# Edits to a helical minibinder against an EthD domain-containing protein

The binder covered a largely helical surface of an EthD domain-containing protein from Herpotrichiellaceae, together with neighboring strand and loop residues. Hydrophobic side chains lay among charged and polar ones across this site, which the 75-residue minibinder met with its first and second helices. All structures and binding effects described here were computed, and none was measured.

Target sequence: MSAGRQPYIRISIFIKRKPGTSSEEFHTHWSGVHADVVRSLPGYLHLCKRYTQFHALPEYQDQEKVMGLPVLPFDGIVEIWIESVDKYVRHVSQEDIVKALAADEQQFMTREDAFIMVGYETLEIGEPVPGFA

Starting binder sequence: SEEEELEEAIARLERLIREAEEMMEEIEEAEPDDEDEEEERREAMEYLEAVIAYATFNIGFIELILEIHRERRRQ

A model of the two together, with the target as the first chain:
Amino acid sequence: MSAGRQPYIRISIFIKRKPGTSSEEFHTHWSGVHADVVRSLPGYLHLCKRYTQFHALPEYQDQEKVMGLPVLPFDGIVEIWIESVDKYVRHVSQEDIVKALAADEQQFMTREDAFIMVGYETLEIGEPVPGFA
Amino acid sequence: SEEEELEEAIARLERLIREAEEMMEEIEEAEPDDEDEEEERREAMEYLEAVIAYATFNIGFIELILEIHRERRRQ
Repeated sequence: MSAGRQPYIRISIFIKRKPGTSSEEFHTHWSGVHADVVRSLPGYLHLCKRYTQFHALPEYQDQEKVMGLPVLPFDGIVEIWIESVDKYVRHVSQEDIVKALAADEQQFMTREDAFIMVGYETLEIGEPVPGFA
Repeated sequence: SEEEELEEAIARLERLIREAEEMMEEIEEAEPDDEDEEEERREAMEYLEAVIAYATFNIGFIELILEIHRERRRQ
């Protein structure tokens, strides 16, 4: 049974670890220190309905191909569910938020190399995210 | 309007970039006296570069959103 198009817009940002950072250092910092920074951003929890981190497994990411397909050159994907792209980008463009994220991001990732996708989900198999209206 | 608020966000980000660039120039003009000051300089430069990178990324995103709004008005 399909639940169809899910609520919210999803932003996916594909990120690379900072040169000189080990895979272990990147993944530990991202899911620990950085996630805490994000939770602490003023007003962020009002706008962001769901925040997840996809942690690429190094044993697969270090290959040229997996299952015959080229491996994307990223160490992780942050996924953010929001109601409005306009409101979200204005919010995360505020000076105090830019400074907080820049201060932490420079420790473990390279934003200049990031890629972005903006879209929506359709649920074809499984159950909706609990609490999504 | 939403477009006016987005344009104001770009202006604020551009000001932040200019401020960061000015600070980087001041740091480059100073001469560190020891290794601790040199490390503090390097860390400050890296932070300012990250601020510029983040602000630049958001400006690009906002410019795209504004172009989408303009295209919708032409439709």

Every edit was made in the binder. Each mutant was built on, and compared with, the best design up to that point, called the template.

## 1. Glu5Ser

The Glu5Ser mutant was predicted to be less able to bind the target. Glu5, in the binder's first helix, had lain against the target's Arg90 and formed a salt bridge with it. Serine offered only a hydrogen bond, which probably did not make up for losing both the charge pairing and the packing of a longer side chain. The starting design remained the template.

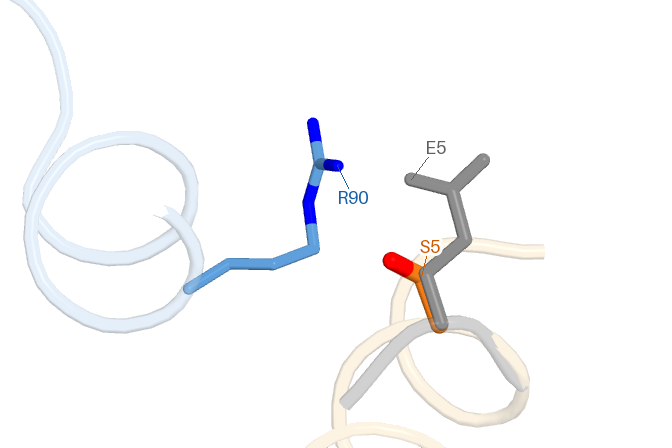
Glu5Ser beside the target's Arg90, with the old side chain in gray, the new one in orange and target residues in blue. Here and below, any dashes link polar atoms that lie close in one sampled model; the text counts only contacts that most of the models share.

## 2. Glu5Leu, Ala9Thr and Ala50Ser

With Glu5Leu, Ala9Thr and Ala50Ser together, one would expect the mutant to bind more tightly than the template. Leu5 gave up the salt bridge but still rested against the target's Arg90, and Thr9 joined it there, where alanine had made no lasting contact. In the second helix, Ser50 kept alanine's contacts with the target's Ala102 and Gln106 and added a hydrogen bond to the Ala102 backbone.

Elsewhere, the binder's Glu2 paired with Arg90, its Ala53 reached the target's Arg111, and its Tyr54 formed a hydrogen bond to the backbone of the target's Val92. The gain could not be assigned to any one edit, and all three were carried forward in the new template.

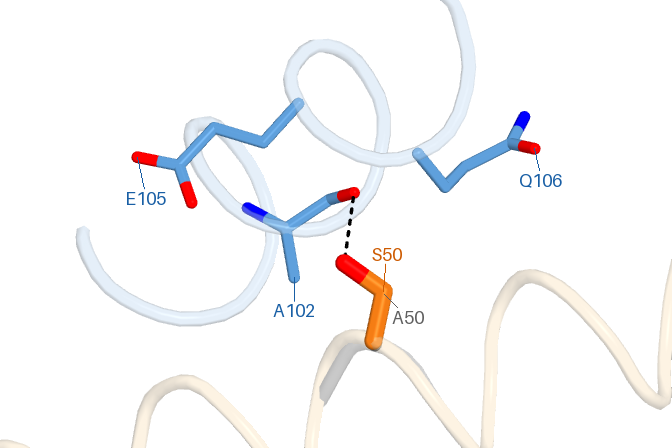
Ala50Ser with the target's Ala102, Glu105 and Gln106.

## 3. Asp36Ile

With Asp36Ile, the modelled hold of the binder on the target was essentially unchanged. Neither residue at this second-helix position made lasting contact with the target, which probably explained why exchanging a charge for a hydrophobic group mattered so little. The edit was not kept.

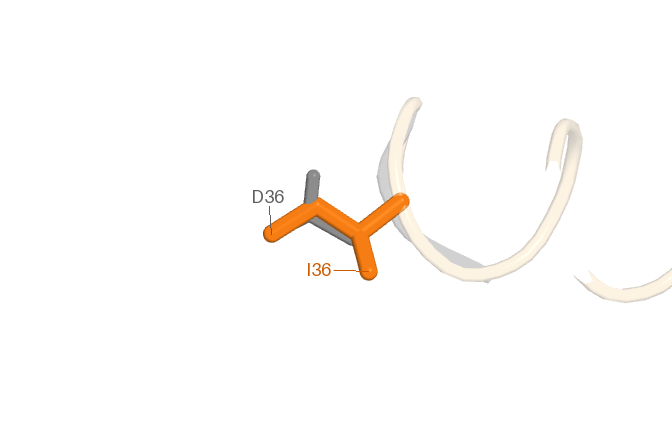
Asp36Ile, with no target residue near enough to be drawn.

## 4. Leu16Lys, Glu49Arg and Ala53Gly

The mutant carrying Leu16Lys, Glu49Arg and Ala53Gly, set against the template, was a weaker binder in the predictions. Leu16 had nestled against the target's Glu95 and Val98, whereas lysine formed a salt bridge with Glu95 and left Val98. Glu49 had only grazed the target's Glu112, and arginine found no regular partner. Ala53 had met the target's Arg111 and Glu112, but glycine merely brushed Arg111.

The binder's Tyr54 also lost the target's Glu105, and its Asn58 lost a hydrogen bond to the target's Val92 backbone, although its Phe57 reached the target's Ile13. Lost packing, perhaps with a helix made more flexible by glycine, may have outweighed the new salt bridge. None of the edits was retained.

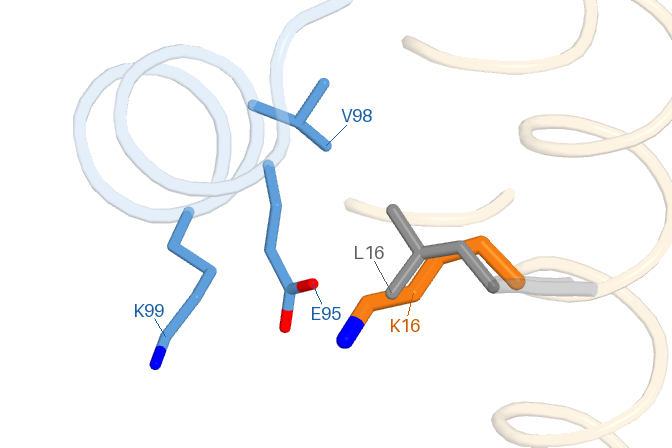
Leu16Lys with the target's Glu95, Val98 and Lys99.

## 5. Val51Ile

Val51Ile tended to leave predicted binding alone. Both side chains sat against the target's Ala102 from the second helix, so the extra carbon of isoleucine apparently found nothing further to grip. The template kept valine.

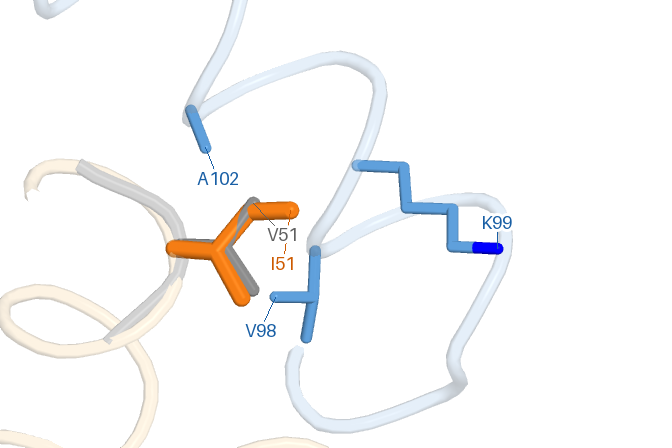
Val51Ile near the target's Val98, Lys99 and Ala102.

## 6. Leu5Val, Leu16Ala and Glu46Lys

Leu5Val, Leu16Ala and Glu46Lys together were computed to leave the binder less able to bind. Val5 still touched the target's Arg90, but the binder's Thr9 no longer did. Ala16 lost leucine's contacts with the target's Glu95 and Val98. In the second helix, Lys46 replaced a salt bridge to the target's Lys18 with a close approach of two positive charges. Reduced packing and repulsion were both plausible causes, and this mutant could not separate them. The template stood.

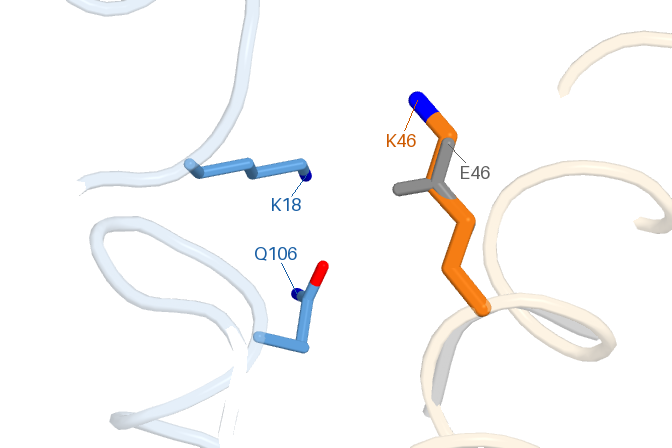
Glu46Lys with the target's Lys18 and Gln106.

## 7. Phe57Lys

One would expect the Phe57Lys mutant to bind about as tightly as the template. Phe57, in the second helix, had lain against the target's Arg111, Ala114 and Ile116, whereas lysine leaned on Glu112. The binder's Ala53 also lost Arg111, its Tyr54 lost the hydrogen bond to the target's Val92, and its Phe61 lost the target's Ile11. The contacts did not explain why these losses cost so little. The edit was not adopted.

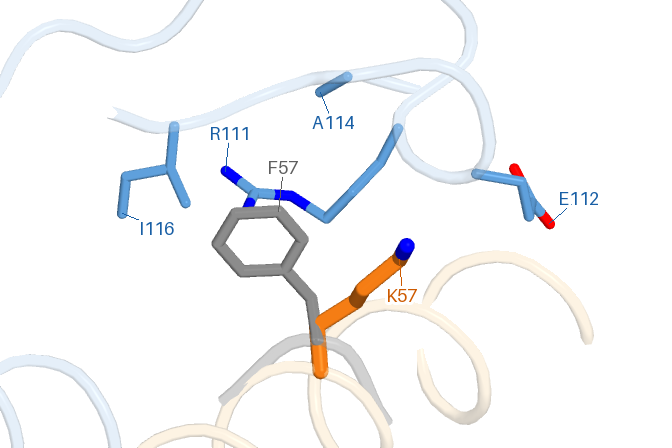
Phe57Lys with the target's Arg111, Glu112, Ala114 and Ile116.

## 8. Leu5Trp

With Leu5Trp, the predicted hold on the target loosened. Tryptophan lay against the target's Arg90 as leucine had, but the binder's Thr9 lost that residue and its Tyr54 lost the hydrogen bond to the target's Val92 backbone. The bulky double ring may have disturbed the seating of the helices. Leucine stayed in the template.

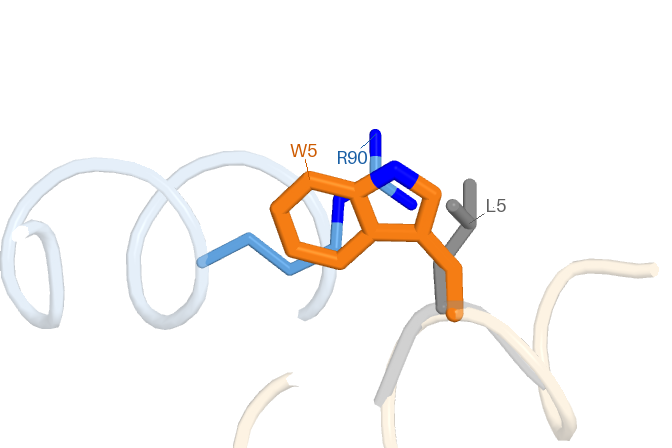
Leu5Trp beside the target's Arg90.

## 9. Phe61Leu

The Phe61Leu mutant, set against the template, was modelled as a roughly equivalent binder. From the second helix, Phe61 had spanned a hydrophobic patch formed by the target's Ile11, Val85, Val89, Ile116 and Val118. Leucine reached only Val89, which the binder's Asn58 now touched and its Ile65 no longer did. A smaller hydrophobic residue seemed sufficient, although the reduced contact would have suggested a penalty. The template was unchanged.

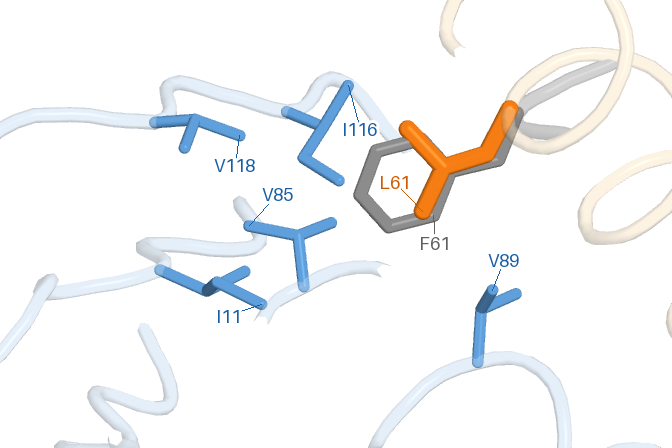
Phe61Leu with the target's Ile11, Val85, Val89, Ile116 and Val118.

## 10. Leu13Phe, Glu49Asp and Ile62Leu

The combination of Leu13Phe, Glu49Asp and Ile62Leu greatly worsened predicted binding. In the template, Leu13 of the first helix had rested on the target's Ser93. In the second helix, Ile62 had met the target's Val89, and Glu49 had skimmed its Glu112. The mutant could not be placed reliably on the target, so its contacts could not be read. A larger ring at position 13 or altered branching at 62 might have spoiled the fit, but neither was tested alone. All three edits were discarded.

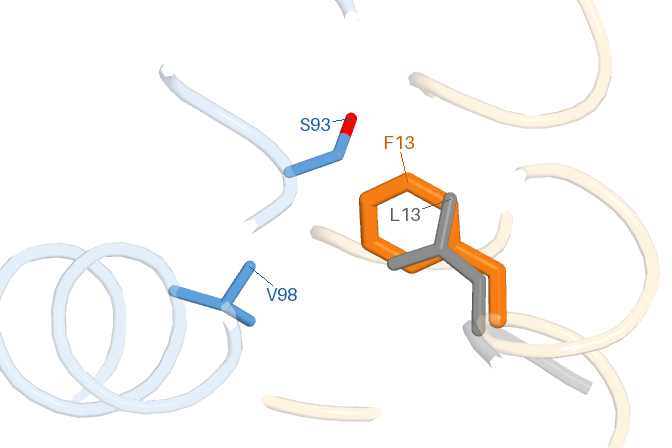
Leu13Phe near the target's Ser93 and Val98.

## 11. Tyr54Ile

The Tyr54Ile mutant was predicted to be better able to bind the target. Tyr54, in the second helix, had contacted the target's Val98, Leu101, Glu105 and Arg111 and formed a hydrogen bond to its Val92 backbone. Isoleucine gave up that bond, kept the other contacts and added the target's Ala102. A compact, branched hydrophobic group probably suited this face of the target helix better than a long ring with a polar tip. This mutant became the template.

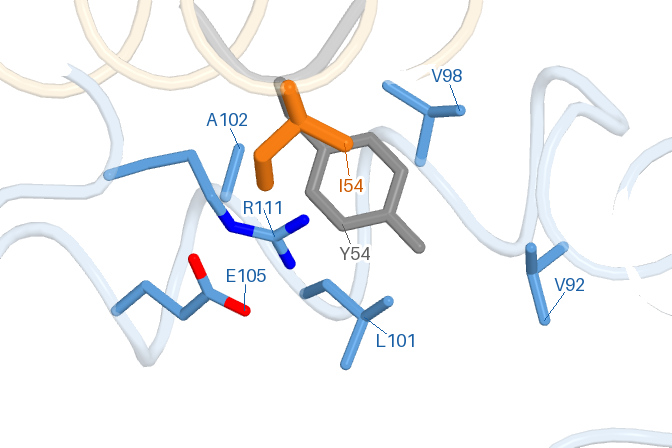
Tyr54Ile with the target's Val92, Val98, Leu101, Ala102, Glu105 and Arg111.

## 12. Phe57Tyr, Asn58Thr and Phe61Tyr

One would expect the mutant with Phe57Tyr, Asn58Thr and Phe61Tyr to bind far more weakly than the template. Phe57 had contacted the target's Ile13, Arg111, Ala114 and Ile116, and Phe61 had covered the hydrophobic patch around its Val85 and Val89. Asn58 had made hydrogen bonds to the target's Ser93 and Val92 backbone.

No dependable arrangement of the mutant complex emerged. Threonine may have been too short to preserve those bonds, or the tyrosine hydroxyls may have been buried without partners. The edits were not carried forward.

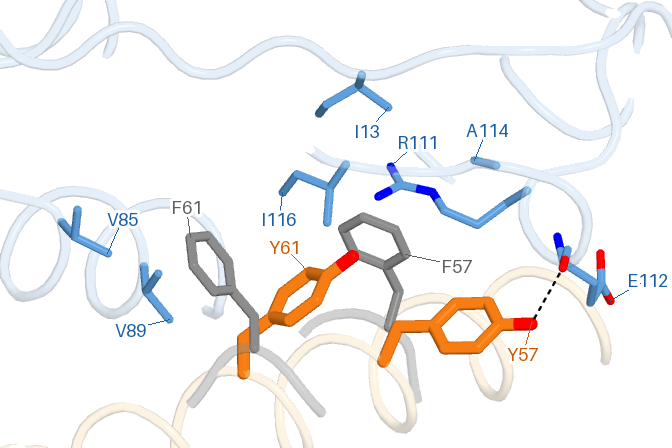
Phe61Tyr and Phe57Tyr near the target's Ile13, Val85, Val89, Arg111 and Ile116.

## 13. Glu46Gly

With Glu46Gly, the computed hold on the target was about the same. Glu46 had formed a salt bridge with the target's Lys18 and lain against its Gln106, while glycine kept only a faint touch on Gln106. The salt bridge therefore seemed dispensable. This suggested that the decline in mutant 6 arose from the introduced positive charge or the accompanying edits. The template retained glutamate.

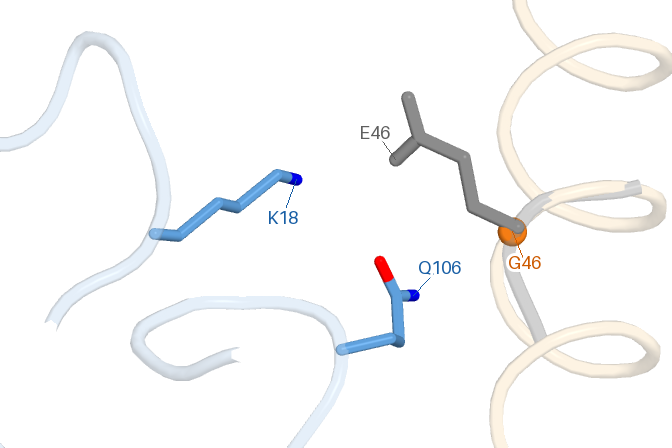
Glu46Gly with the target's Lys18 and Gln106.

## 14. Ile54Asn, Phe57Ala and Asn58Trp

The mutant carrying Ile54Asn, Phe57Ala and Asn58Trp was predicted to be a much weaker binder than the template. Asn54 touched and hydrogen-bonded to the target's Arg111, but lost Val98, Leu101, Ala102 and Glu105. Ala57 left phenylalanine's hydrophobic partners and scarcely reached Arg111. Trp58 lay across the target's Val89, Val92 and Ser93 without asparagine's hydrogen bonds. The binder's Thr9, Tyr47 and Ser50 also lost contact with the target's Arg90, Lys99 and Gln106, respectively.

Polarity at position 54 and bulk at 58 were plausible causes, though neither was isolated. The template was retained.

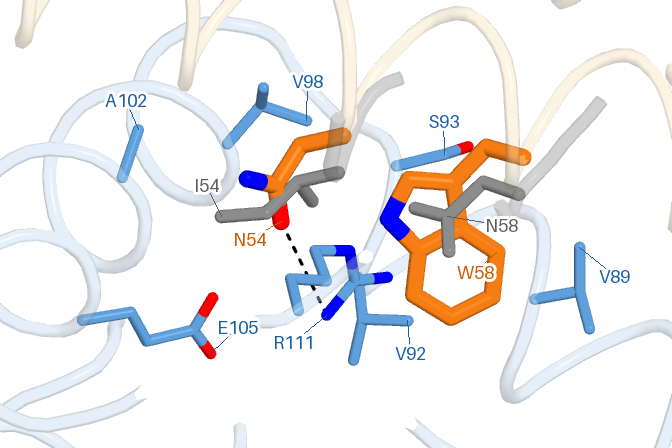
Ile54Asn and Asn58Trp with the target's Val89, Val92, Ser93, Val98, Ala102 and Arg111.

## 15. Leu5Tyr

Leu5Tyr had little effect on predicted binding. Tyrosine took over leucine's contact with the target's Arg90 without the losses elsewhere seen with tryptophan. A single ring thus appeared to fit, but offered no advantage, and the edit was not kept.

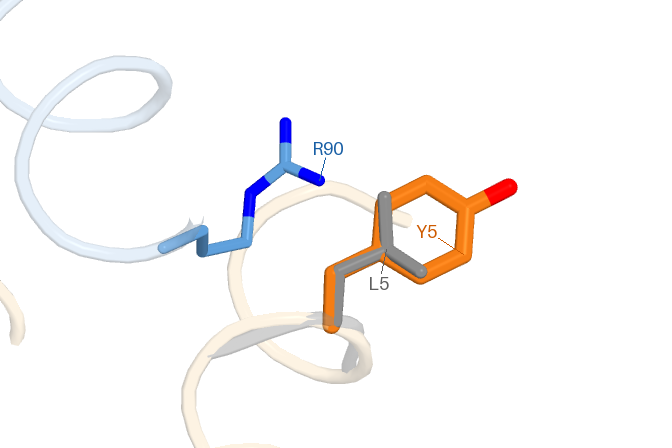
Leu5Tyr beside the target's Arg90.

## 16. Phe61Leu

Phe61Leu, now made in the template containing Ile54, was computed to leave the binder about as able to bind. Leucine held the target's Val85 and Val89 but lost the strand residues Ile11, Ile116 and Val118. As before, the binder's Asn58 gained contact with Val89 while its Ile65 lost it. The agreement between two templates suggested that an aromatic ring was not required here. Phe61 remained.

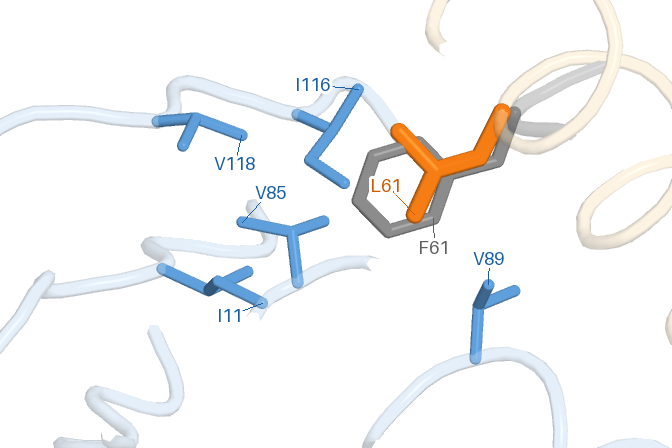
Phe61Leu amid the target's Ile11, Val85, Val89, Ile116 and Val118.

## 17. Phe57Leu

One would expect the Phe57Leu mutant to bind roughly as tightly as the template. Leucine kept the target's Arg111 but lost Ile13, Ala114 and Ile116. The binder's Ser50, Ala53 and Ile54 also lost contact with the target's Gln106, Arg111 and Glu105, respectively. As with lysine at this position, the contacts overstated the effect, and the ring appeared replaceable. The template did not change.

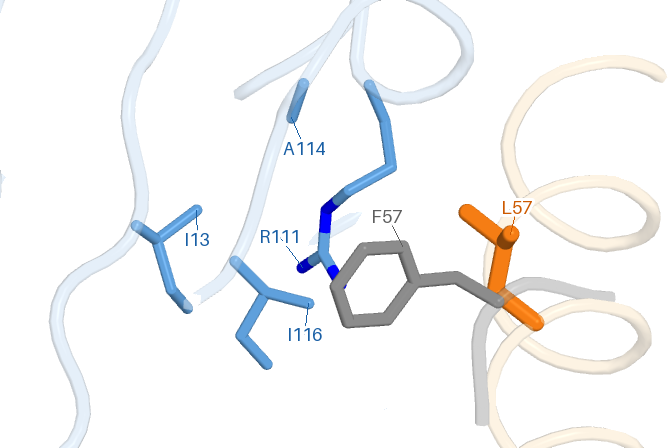
Phe57Leu with the target's Ile13, Arg111, Ala114 and Ile116.

## 18. Leu5Met

With Leu5Met, the modelled hold on the target was essentially unchanged. Methionine rested against the target's Arg90 as leucine had, probably because either nonpolar chain could lie along the hydrocarbon part of arginine. The edit was not adopted.

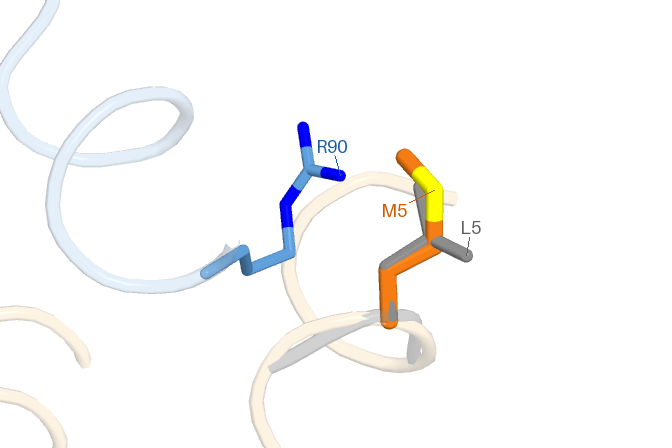
Leu5Met beside the target's Arg90.

## The best design

The best design was mutant 11, which carried Glu5Leu, Ala9Thr, Ala50Ser and Tyr54Ile. It was predicted to bind better than the starting design, and its interface was modelled with confidence.

Final binder sequence: SEEELLEETIARLERLIREAEEMMEEIEEAEPDDEDEEEERREAMEYLESVIAIATFNIGFIELILEIHRERRRQ

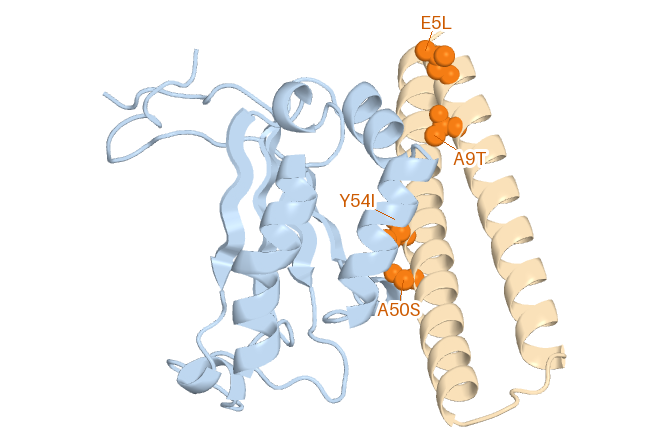
The whole final complex, with the target in pale blue, the binder in pale orange and side chains that differ from the start as orange spheres.

## What the predictions favored at this site

The binder's second helix carried most of the interface. The clearest preference was for a branched hydrophobic residue at position 54, facing the target's Val98, Leu101 and Ala102, where isoleucine outperformed tyrosine despite losing a hydrogen bond. Small residues at binder positions 50 and 53 sat close to the target, with Ser50 bonding to its Ala102 backbone. The binder's Asn58 supplied hydrogen bonds to the target's Val92 and Ser93, and both mutants that replaced it fared far worse, though each had other edits.

The binder's Phe57 and Phe61 covered hydrophobic strand and helix residues, yet either could be leucine, and position 57 also accepted lysine. Binder position 51 took valine or isoleucine.

In the first helix, the predictions favored leucine, methionine or tyrosine at position 5, against the target's Arg90, with Thr9 alongside in the best design. Serine and tryptophan at position 5 each lowered predicted binding. On the weaker evidence of combined edits, the predictions also favored keeping the binder's Leu13, Leu16 and Ile62, and avoiding lysine at 46 opposite the target's Lys18, glycine at 53, asparagine at 54 and paired tyrosines at 57 and 61.